The target is the bacterial NADP-reducing hydrogenase subunit HndB.

Target sequence: MAKLTREDLAKIKQDAVEAEKNWIKVGYSSCGIAAGAQEIFNVLREEARKHNADIEIKKCGCVGMCSAEPIVEVCVKGLPRVHYGKVDRETAVKIIEDHVCGKLLVNDHVMGIQG

Starting binder sequence: PSEEEKEEIVIYILREMYREGHLSELNEARRTGSKKRISMKEVVERADKEFDKNKEELIELYGVED

The two are predicted to dock like this:
């Protein structure tokens, strides 16, 4: 493991704080918007409401893979973060029902499992 | 940062690496034909147990020296 700077330590501590929260980030790059990110954001919000899921759904401008958009990053407390790509309406519903509520990995569309 | 803070950060990173690695391995096996649903909660529990068995050795190997 590479040596950690003071700046690295601060970032790791902040990331750990964020990992203790439930959130979903939907990529709102220009390519993501063109690929339908607004619709996916709306589906996620409605599904979360229907299931009374305690999860914040946010927009993020810092995703960069146009061929994989819409990209959705999911953080559930105590679980690894997962990026899903090419998210359509069906996949967005599964993200809420399976990943968020059921703690089950959505089988398809996994781009990455990241810390 | 104190030595205790550095150790806490190393433990956090290593634990996350164990969780991510176990989940990634199962996800890749899933792509090759398995239809079993992957419970991330069970994966985390298993990964945490495996990390805990080796925790002291891992901290010694990867602990912050400077």
């Amino acid at each position: 493991m590479a040596k950690l700077t003071r700046e690295d330590l601060a970032k790791i501590k902040q990331d750990a704080v964020e990992a203790e929260k439930n959130w979903i980030k939907v990529g709102y790059s220009s390519c993501g918007i063109a690929a339908g990110a607004q619709e996916i954001f709306n589906v996620l919000r409605e599904e979360a409401r229907k299931h009374n899921a305690d999860i914040e759904i946010k927009k993020c401008g810092c995703v960069g893979m146009c061929s994989a958009e819409p990209i959705v990053e999911v953080c559930v407390k105590g679980l690894p973060r997962v990026h899903y790509g090419k998210v359509d309406r069906e996949t967005a519903v599964k993200i809420i029902e399976d990943h968020v509520c059921g703690k089950l990995l959505v089988n398809d569309h996994v781009m990455g499992i990241q810390g | 940062p104190s030595e205790e803070e550095k150790e806490e950060i190393v433990i956090y990173i290593l634990r996350e690496m164990y969780r991510e690695g176990h989940l990634s391995e199962l996800n890749e096996a899933r792509r090759t034909g398995s239809k079993k649903r992957i419970s991330m909660k069970e994966v985390v529990e298993r990964a945490d147990k495996e990390f805990d068995k080796n925790k002291e050795e891992l901290i010694e190997l990867y602990g912050v020296e400077d």

None of these binders has been made or tested, so all structures and effects on binding are computed predictions.

The starting binder is our first template, the design against which a mutant is compared. We begin with Y12F and V44H. Tyr12, in the binder's first helix, rests against target Ile12 and Ala16; Val44, in its second, meets target Leu79 and Pro80. Adding these mutations should make binding much weaker. The mutant has no reliable placement on the target. Losing the tyrosine hydroxyl could matter, as could bringing a polar ring to a hydrophobic patch.

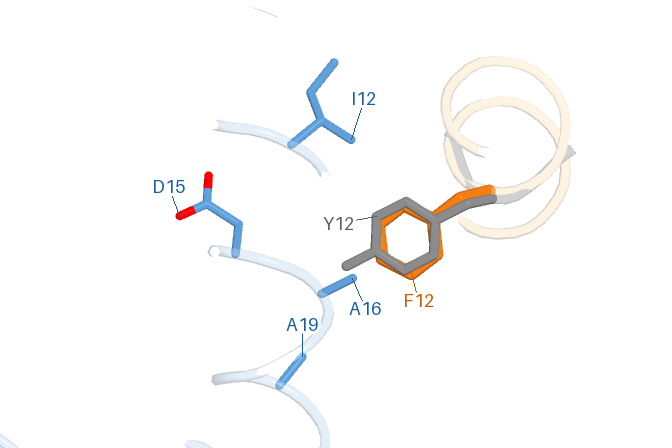
Y12F near target Ile12, Asp15, Ala16 and Ala19, overlaid on the template's pose, with the old side chain gray, the new one orange and target residues blue. Dashes in these pictures mark polar contacts in a single prediction; a bond that most other predictions lack is treated as absent in the text.

Next come E20D, R30Y and Y62L. In the binder's first helix, Glu20 lies against target Ile113 and Gln114, and Arg30 hydrogen-bonds to target Asn107. Binder Tyr62 grazes target Met1. When it comes to this trio, predicted binding gets worse, and the docking is uncertain. Aspartate may be too short, or tyrosine a poor substitute for a flexible hydrogen-bond donor.

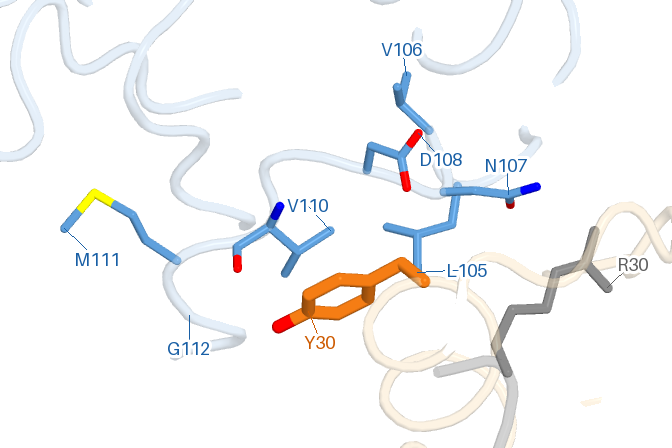
R30Y overlaid on the template's pose, near target Leu105, Asn107 and Val110.

Consider I9H, R19M, E20G and R37K. Binder Ile9 nestles against Leu9, Ile12 and Lys13 of a target helix, Arg19 skims target Gly78 and Pro80, and Glu20 covers target Ile113. Arg37, in the binder's connecting loop, forms a salt bridge with target Asp98, touches target Leu104 and hydrogen-bonds to the backbone of target Leu105. The set seems to hurt predicted binding. No dependable complex emerges, leaving several suspects, including a polar histidine among hydrophobic groups and a glycine within a helix.

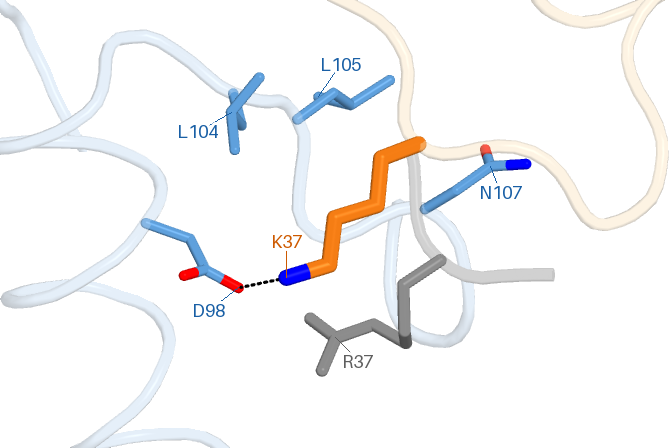
R37K with target Asp98, Leu104, Leu105 and Asn107.

Now take E20L, L23S and K41E. Binder Glu20 and Leu23 both touch target Ile113, with Leu23 also reaching target Pro80. Binder Lys41 brushes target Leu79 and Lys103. These mutations should weaken binding. The mutant's position is unresolved, but a small, polar serine would plausibly leave exposed the surface that leucine covers.

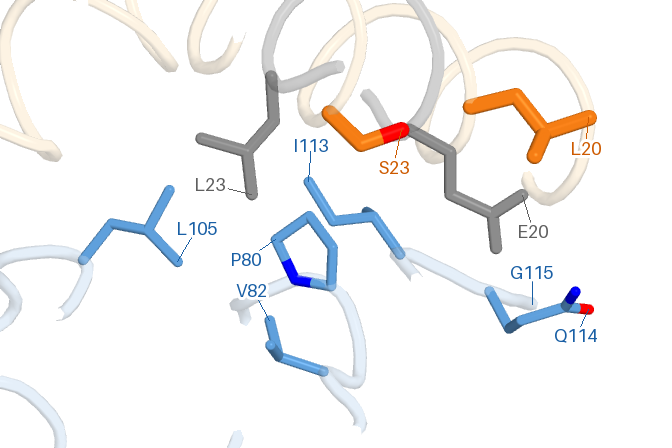
L23S and E20L overlaid on the template's pose, near target Pro80, Ile113 and Gln114.

Another mutant combines E5D, R37H and V44L. Binder Glu5 pairs with target Lys13, Arg37 pairs with target Asp98, and Val44 sits against target Leu79 and Pro80. Here predicted binding gets much worse, with no trustworthy arrangement of the chains. Both salt bridges may be lost as the side chains shorten, and leucine may crowd valine's site.

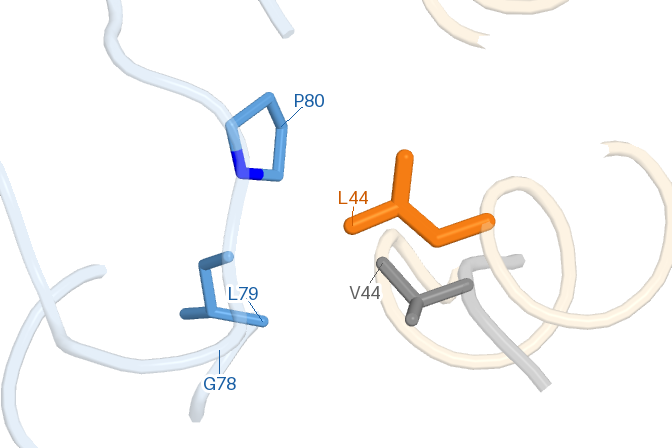
V44L beside target Gly78, Leu79 and Pro80.

We turn to P1S, I9L and H22F. Binder Pro1 touches target Leu9, Ile9 meets target Leu9, Ile12 and Lys13, and His22 has no lasting contact. The combination seems to help predicted binding and becomes the template. The binder's new Leu9 keeps the same partners, while Ser1 and Phe22 make no consistent contact. Elsewhere, binder Lys6, Met17 and Glu65 pick up target Leu9, Met1 and Lys3, respectively. Leucine favors helices more than isoleucine does and may seat this one better, though its contribution is not isolated.

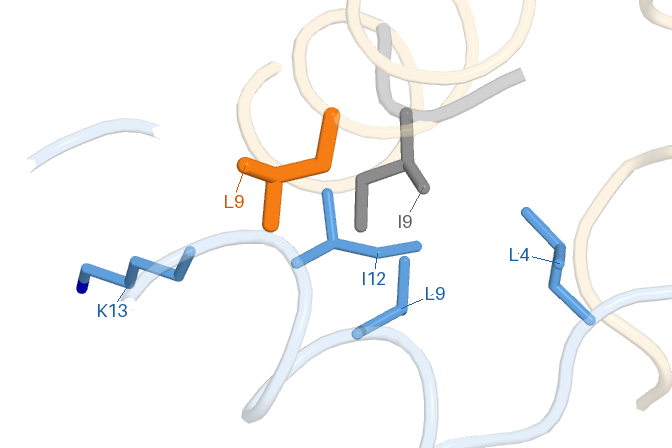
I9L among target Leu4, Leu9, Ile12 and Lys13.

Now consider E5W, R30F and I38L. Binder Glu5 supplies the salt bridge to target Lys13, and Arg30 leans on target Asn107. In the binder's loop, Ile38 touches target Leu105 and shares a backbone hydrogen bond with it. Adding these mutations should make binding far weaker. The mutant cannot be placed with confidence. Tryptophan cannot form the salt bridge, and leucine may suit an extended backbone less well than a beta-branched residue does.

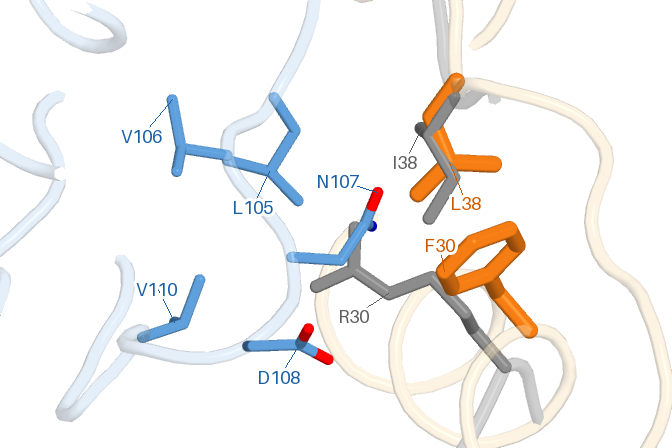
I38L and R30F near target Leu105, Asn107 and Val110.

Next are K6L, L9M, R19K and V64I. Binder Lys6 touches target Leu9 but sits near the like charge of target Arg6. Binder Leu9 occupies its helical patch, Arg19 skims target Gly78 and Pro80, and Val64 meets target Leu9. For this set, predicted binding gets worse. Binder Met9 misses target Ile12, Leu6 and Lys19 make only glancing contact, and Ile64 keeps its partner. Binder Glu5 loses its salt bridge, and Glu20 its hold on target Ile113 and Gly115. A looser fit along the first helix probably outweighs any relief from repulsion.

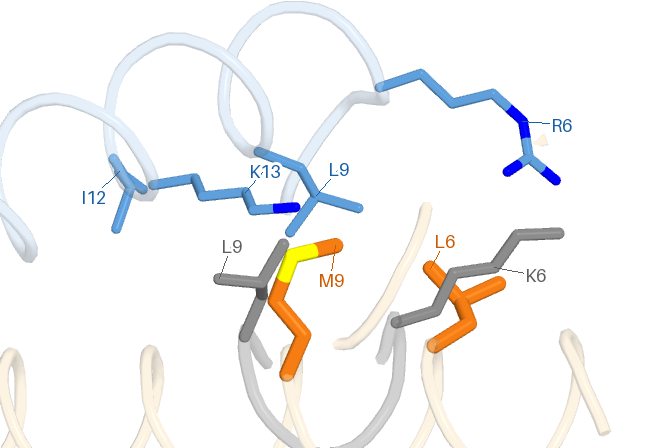
L9M and K6L with target Arg6, Leu9, Ile12 and Lys13.

Take K6D, I38V, S39N and V43T. Binder Lys6 still faces target Arg6, Ile38 pairs with target Leu105, Ser39 grazes target Lys103 and Leu104, and Val43 has no regular partner. These changes appear to help predicted binding, and all enter the template. Binder Asp6 forms a salt bridge with target Arg6, turning repulsion into attraction, a likely contributor to the gain. Binder Val38, still beta-branched, preserves the backbone pairing, Asn39 settles against target Leu104, and Thr43 stays out of contact. Binder Tyr62 also gains a backbone hydrogen bond with target Leu4.

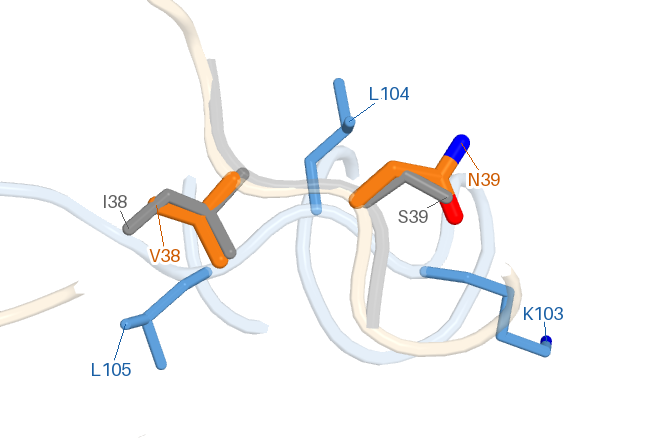
I38V and S39N alongside target Lys103, Leu104 and Leu105.

The following mutant carries L9I, R37K and N39V. Binder Leu9 meets the target helix, Arg37 links target Asp98, Leu104 and Leu105, and Asn39 touches target Leu104. These mutations should weaken binding greatly. Binder Ile9 and Val39 keep their partners, but Lys37 merely brushes target Leu104, losing the salt bridge and hydrogen bond. Backbone bonds to target Gly78 and Leu4 also disappear. Charge alone seems insufficient at binder position 37: arginine's longer reach and broad guanidinium group probably matter.

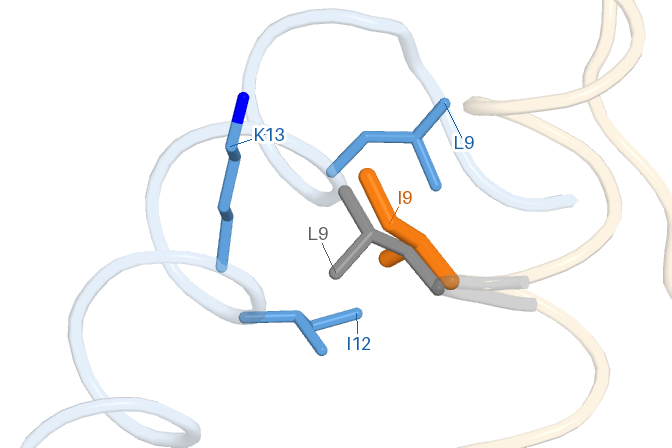
L9I against target Leu9, Ile12 and Lys13.

Now for T32K, K41E and N54H. Binder Thr32 and Asn54 have no stable target contacts, while Lys41, in the second helix, lightly touches target Leu79 and Lys103. Predicted binding gets better, and this mutant becomes the template. Binder Glu41 lies against target Lys103, Lys32 and His54 remain uninvolved, and Asn39 slips off target Leu104. An acid plausibly suits the neighboring lysine, although no salt bridge appears. Recall that K41E fared badly alongside E20L and L23S, so any benefit can be outweighed.

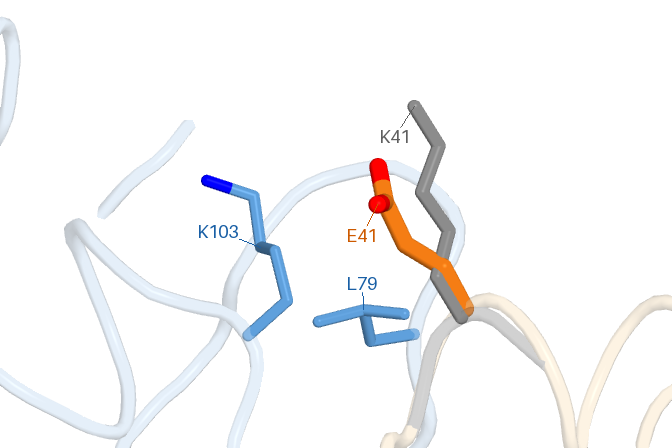
K41E next to target Leu79 and Lys103.

Consider D6M and L61P. Binder Asp6 pairs with target Arg6 and touches target Leu9; Leu61, late in the second helix, grazes target Lys3. The pair seems to hurt predicted binding. Binder Met6 keeps only the leucine contact, Pro61 has no consistent partner, and other binder residues let go of target Met1, Lys3 and Leu4. The missing salt bridge is one likely cost, and proline may also distort the helix end.

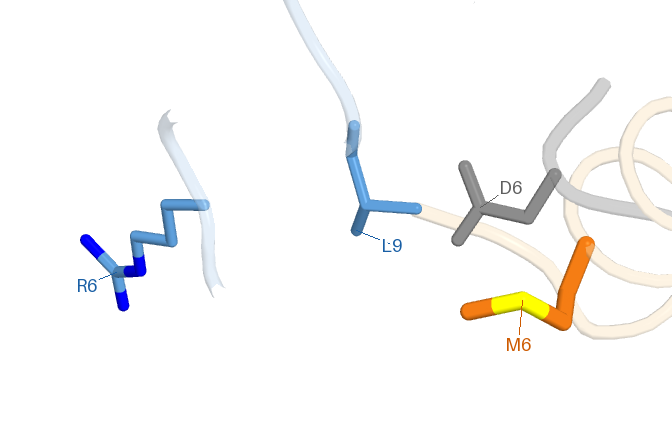
D6M with target Arg6 and Leu9.

Next we have L9N, S24F and R30H, all in the binder's first helix. Binder Leu9 covers target Leu9, Ile12 and Lys13, Ser24 brushes target Ile113, and Arg30 hydrogen-bonds to target Asn107. Adding them should make binding weaker. Binder Asn9 only skims its patch, Phe24 adds little, and His30 touches target Asn107 without the hydrogen bond. New contacts elsewhere apparently cannot make up for these losses.

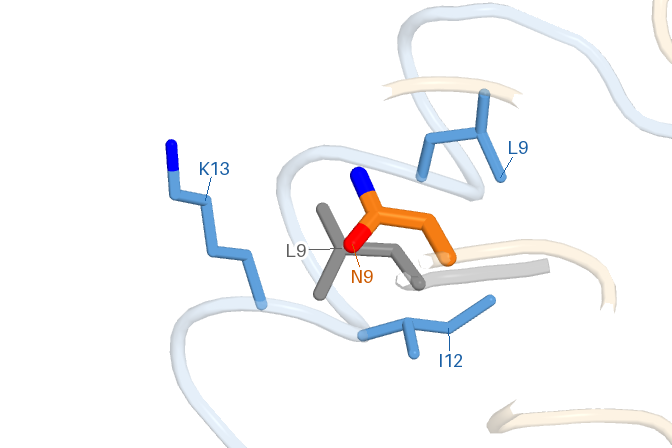
L9N facing target Leu9, Ile12 and Lys13.

Now take I13A and L61E. Binder Ile13 rests on target Ile12, and Leu61 has a marginal contact with target Lys3. With these two, predicted binding stays about where it was, so we keep the template. Binder Ala13 still reaches target Ile12, Glu61 remains marginal, and Gly63 gains a backbone bond with target Leu4. Neither position seems to need a large hydrophobic side chain, though opposing effects could cancel.

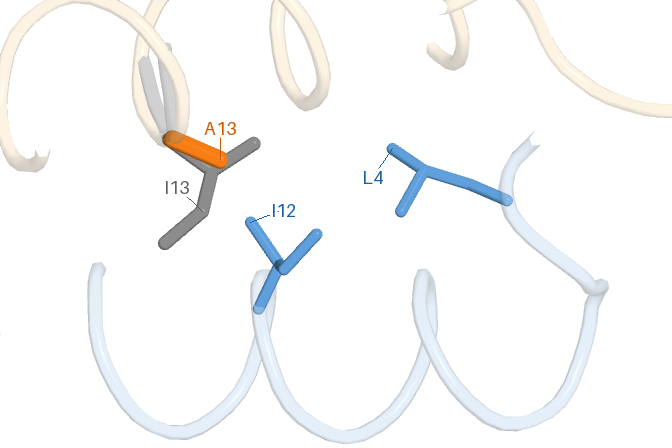
I13A near target Leu4 and Ile12.

Another combination is R30T, R37V and Y62F. Binder Arg30 bonds to target Asn107, and Arg37 to target Asp98 and Leu105. Binder Tyr62 touches target Met1 and pairs with the backbone of target Leu4. This set appears to hurt predicted binding. Binder Thr30 hardly reaches its partner, Val37 retains only target Leu104, and Phe62 keeps target Met1 while the backbone bond shifts to binder Gly63. Losing the arginines' polar interactions is the likeliest explanation.

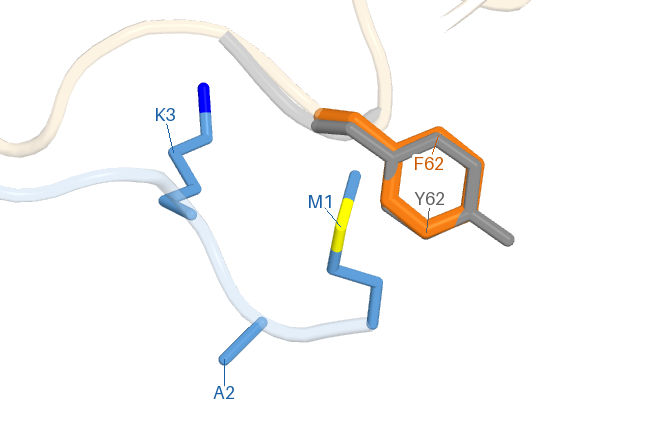
Y62F beside target Met1, Ala2 and Lys3.

We come to D6T, R31Y and R37Y. Binder Asp6 and Arg37 form salt bridges with target Arg6 and Asp98, respectively, and Arg31 hydrogen-bonds to the backbone of target Val110. These mutations should weaken binding. Binder Thr6 and Tyr37 keep only their contacts with target Leu9 and Leu104, while Tyr31 grazes target Asn107 and Asp108. Binder Arg30 finds new backbone partners, but these seem not to replace the lost charge pairs.

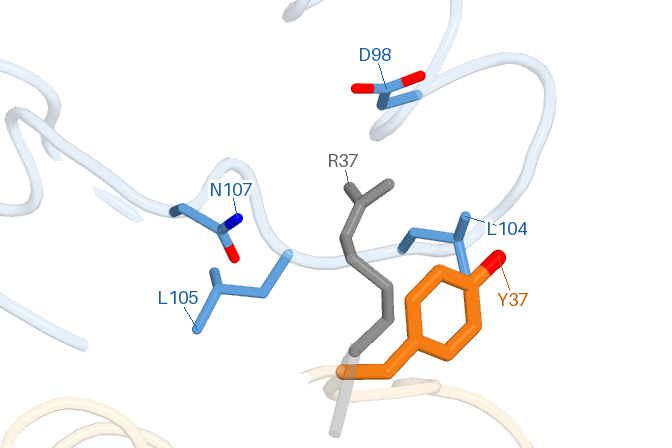
R37Y among target Asp98, Leu104, Leu105 and Asn107.

Consider E16A and S34L. Neither binder Glu16, in the first helix, nor Ser34, in the loop, has a persistent target contact. When it comes to this pair, predicted binding gets better, and both mutations are kept. Binder Ala16 now meets target Gly115, while Leu34 has no regular partner. Binder Lys36, Asn39 and Val44 gain contacts with target Asn107, Leu104 and Pro80, respectively, although Asn27 releases target Val110. A small, uncharged, helix-favoring alanine may allow a closer approach to the end of the target chain, but we cannot separate the two mutations.

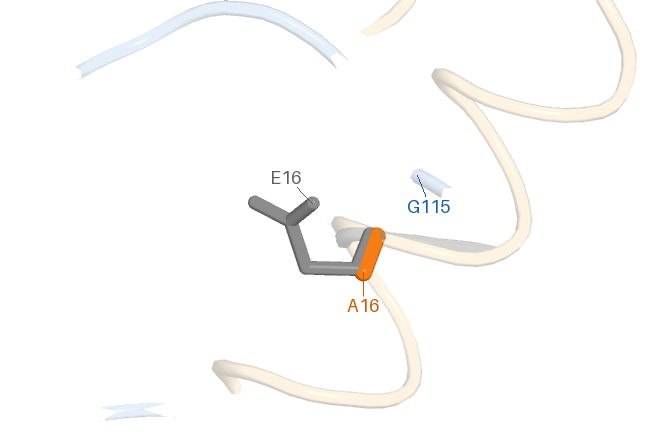
E16A next to target Gly115.

This last mutant is the best overall, with a confidently modelled interface and predicted binding far better than at the start. It carries P1S, K6D, I9L, E16A, H22F, T32K, S34L, I38V, S39N, K41E, V43T and N54H.

Final binder sequence: SSEEEDEELVIYILRAMYREGFLSELNEARRKGLKKRVNMEETVERADKEFDKHKEELIELYGVED

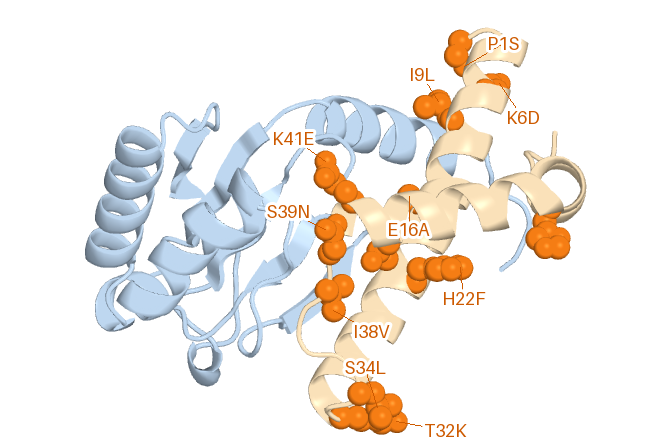
The final complex, with the target pale blue, the binder pale orange and side chains that differ from the start shown as orange spheres.

What, then, do the predictions favor? Along the target helix, they favor leucine at binder position 9, with Tyr12 nearby, and acids at binder positions 5 and 6 to meet target Lys13 and Arg6. Further along the binder, small Ala16, Glu20 and hydrophobic Leu23 cover the region of target Pro80 and Ile113 to Gly115.

At the target loop, the preference is for binder Arg30 facing target Asn107 and Asp108, Arg37 reaching target Asp98, and a beta-branched residue at binder position 38 pairing with target Leu105. Binder Met40, never varied, lies among target Leu79, His99 and Lys103 to Leu105, with Glu41 and compact Val44 close by.

The predictions argue against replacing binder Arg30 or Arg37, even with lysine at 37, removing the acids at 5, 6 or 20, putting polar residues at 9, 23 or 44, or placing proline at 61. Because every mutant changes several positions, these preferences are inferences, firmest where different substitutions at one site agree.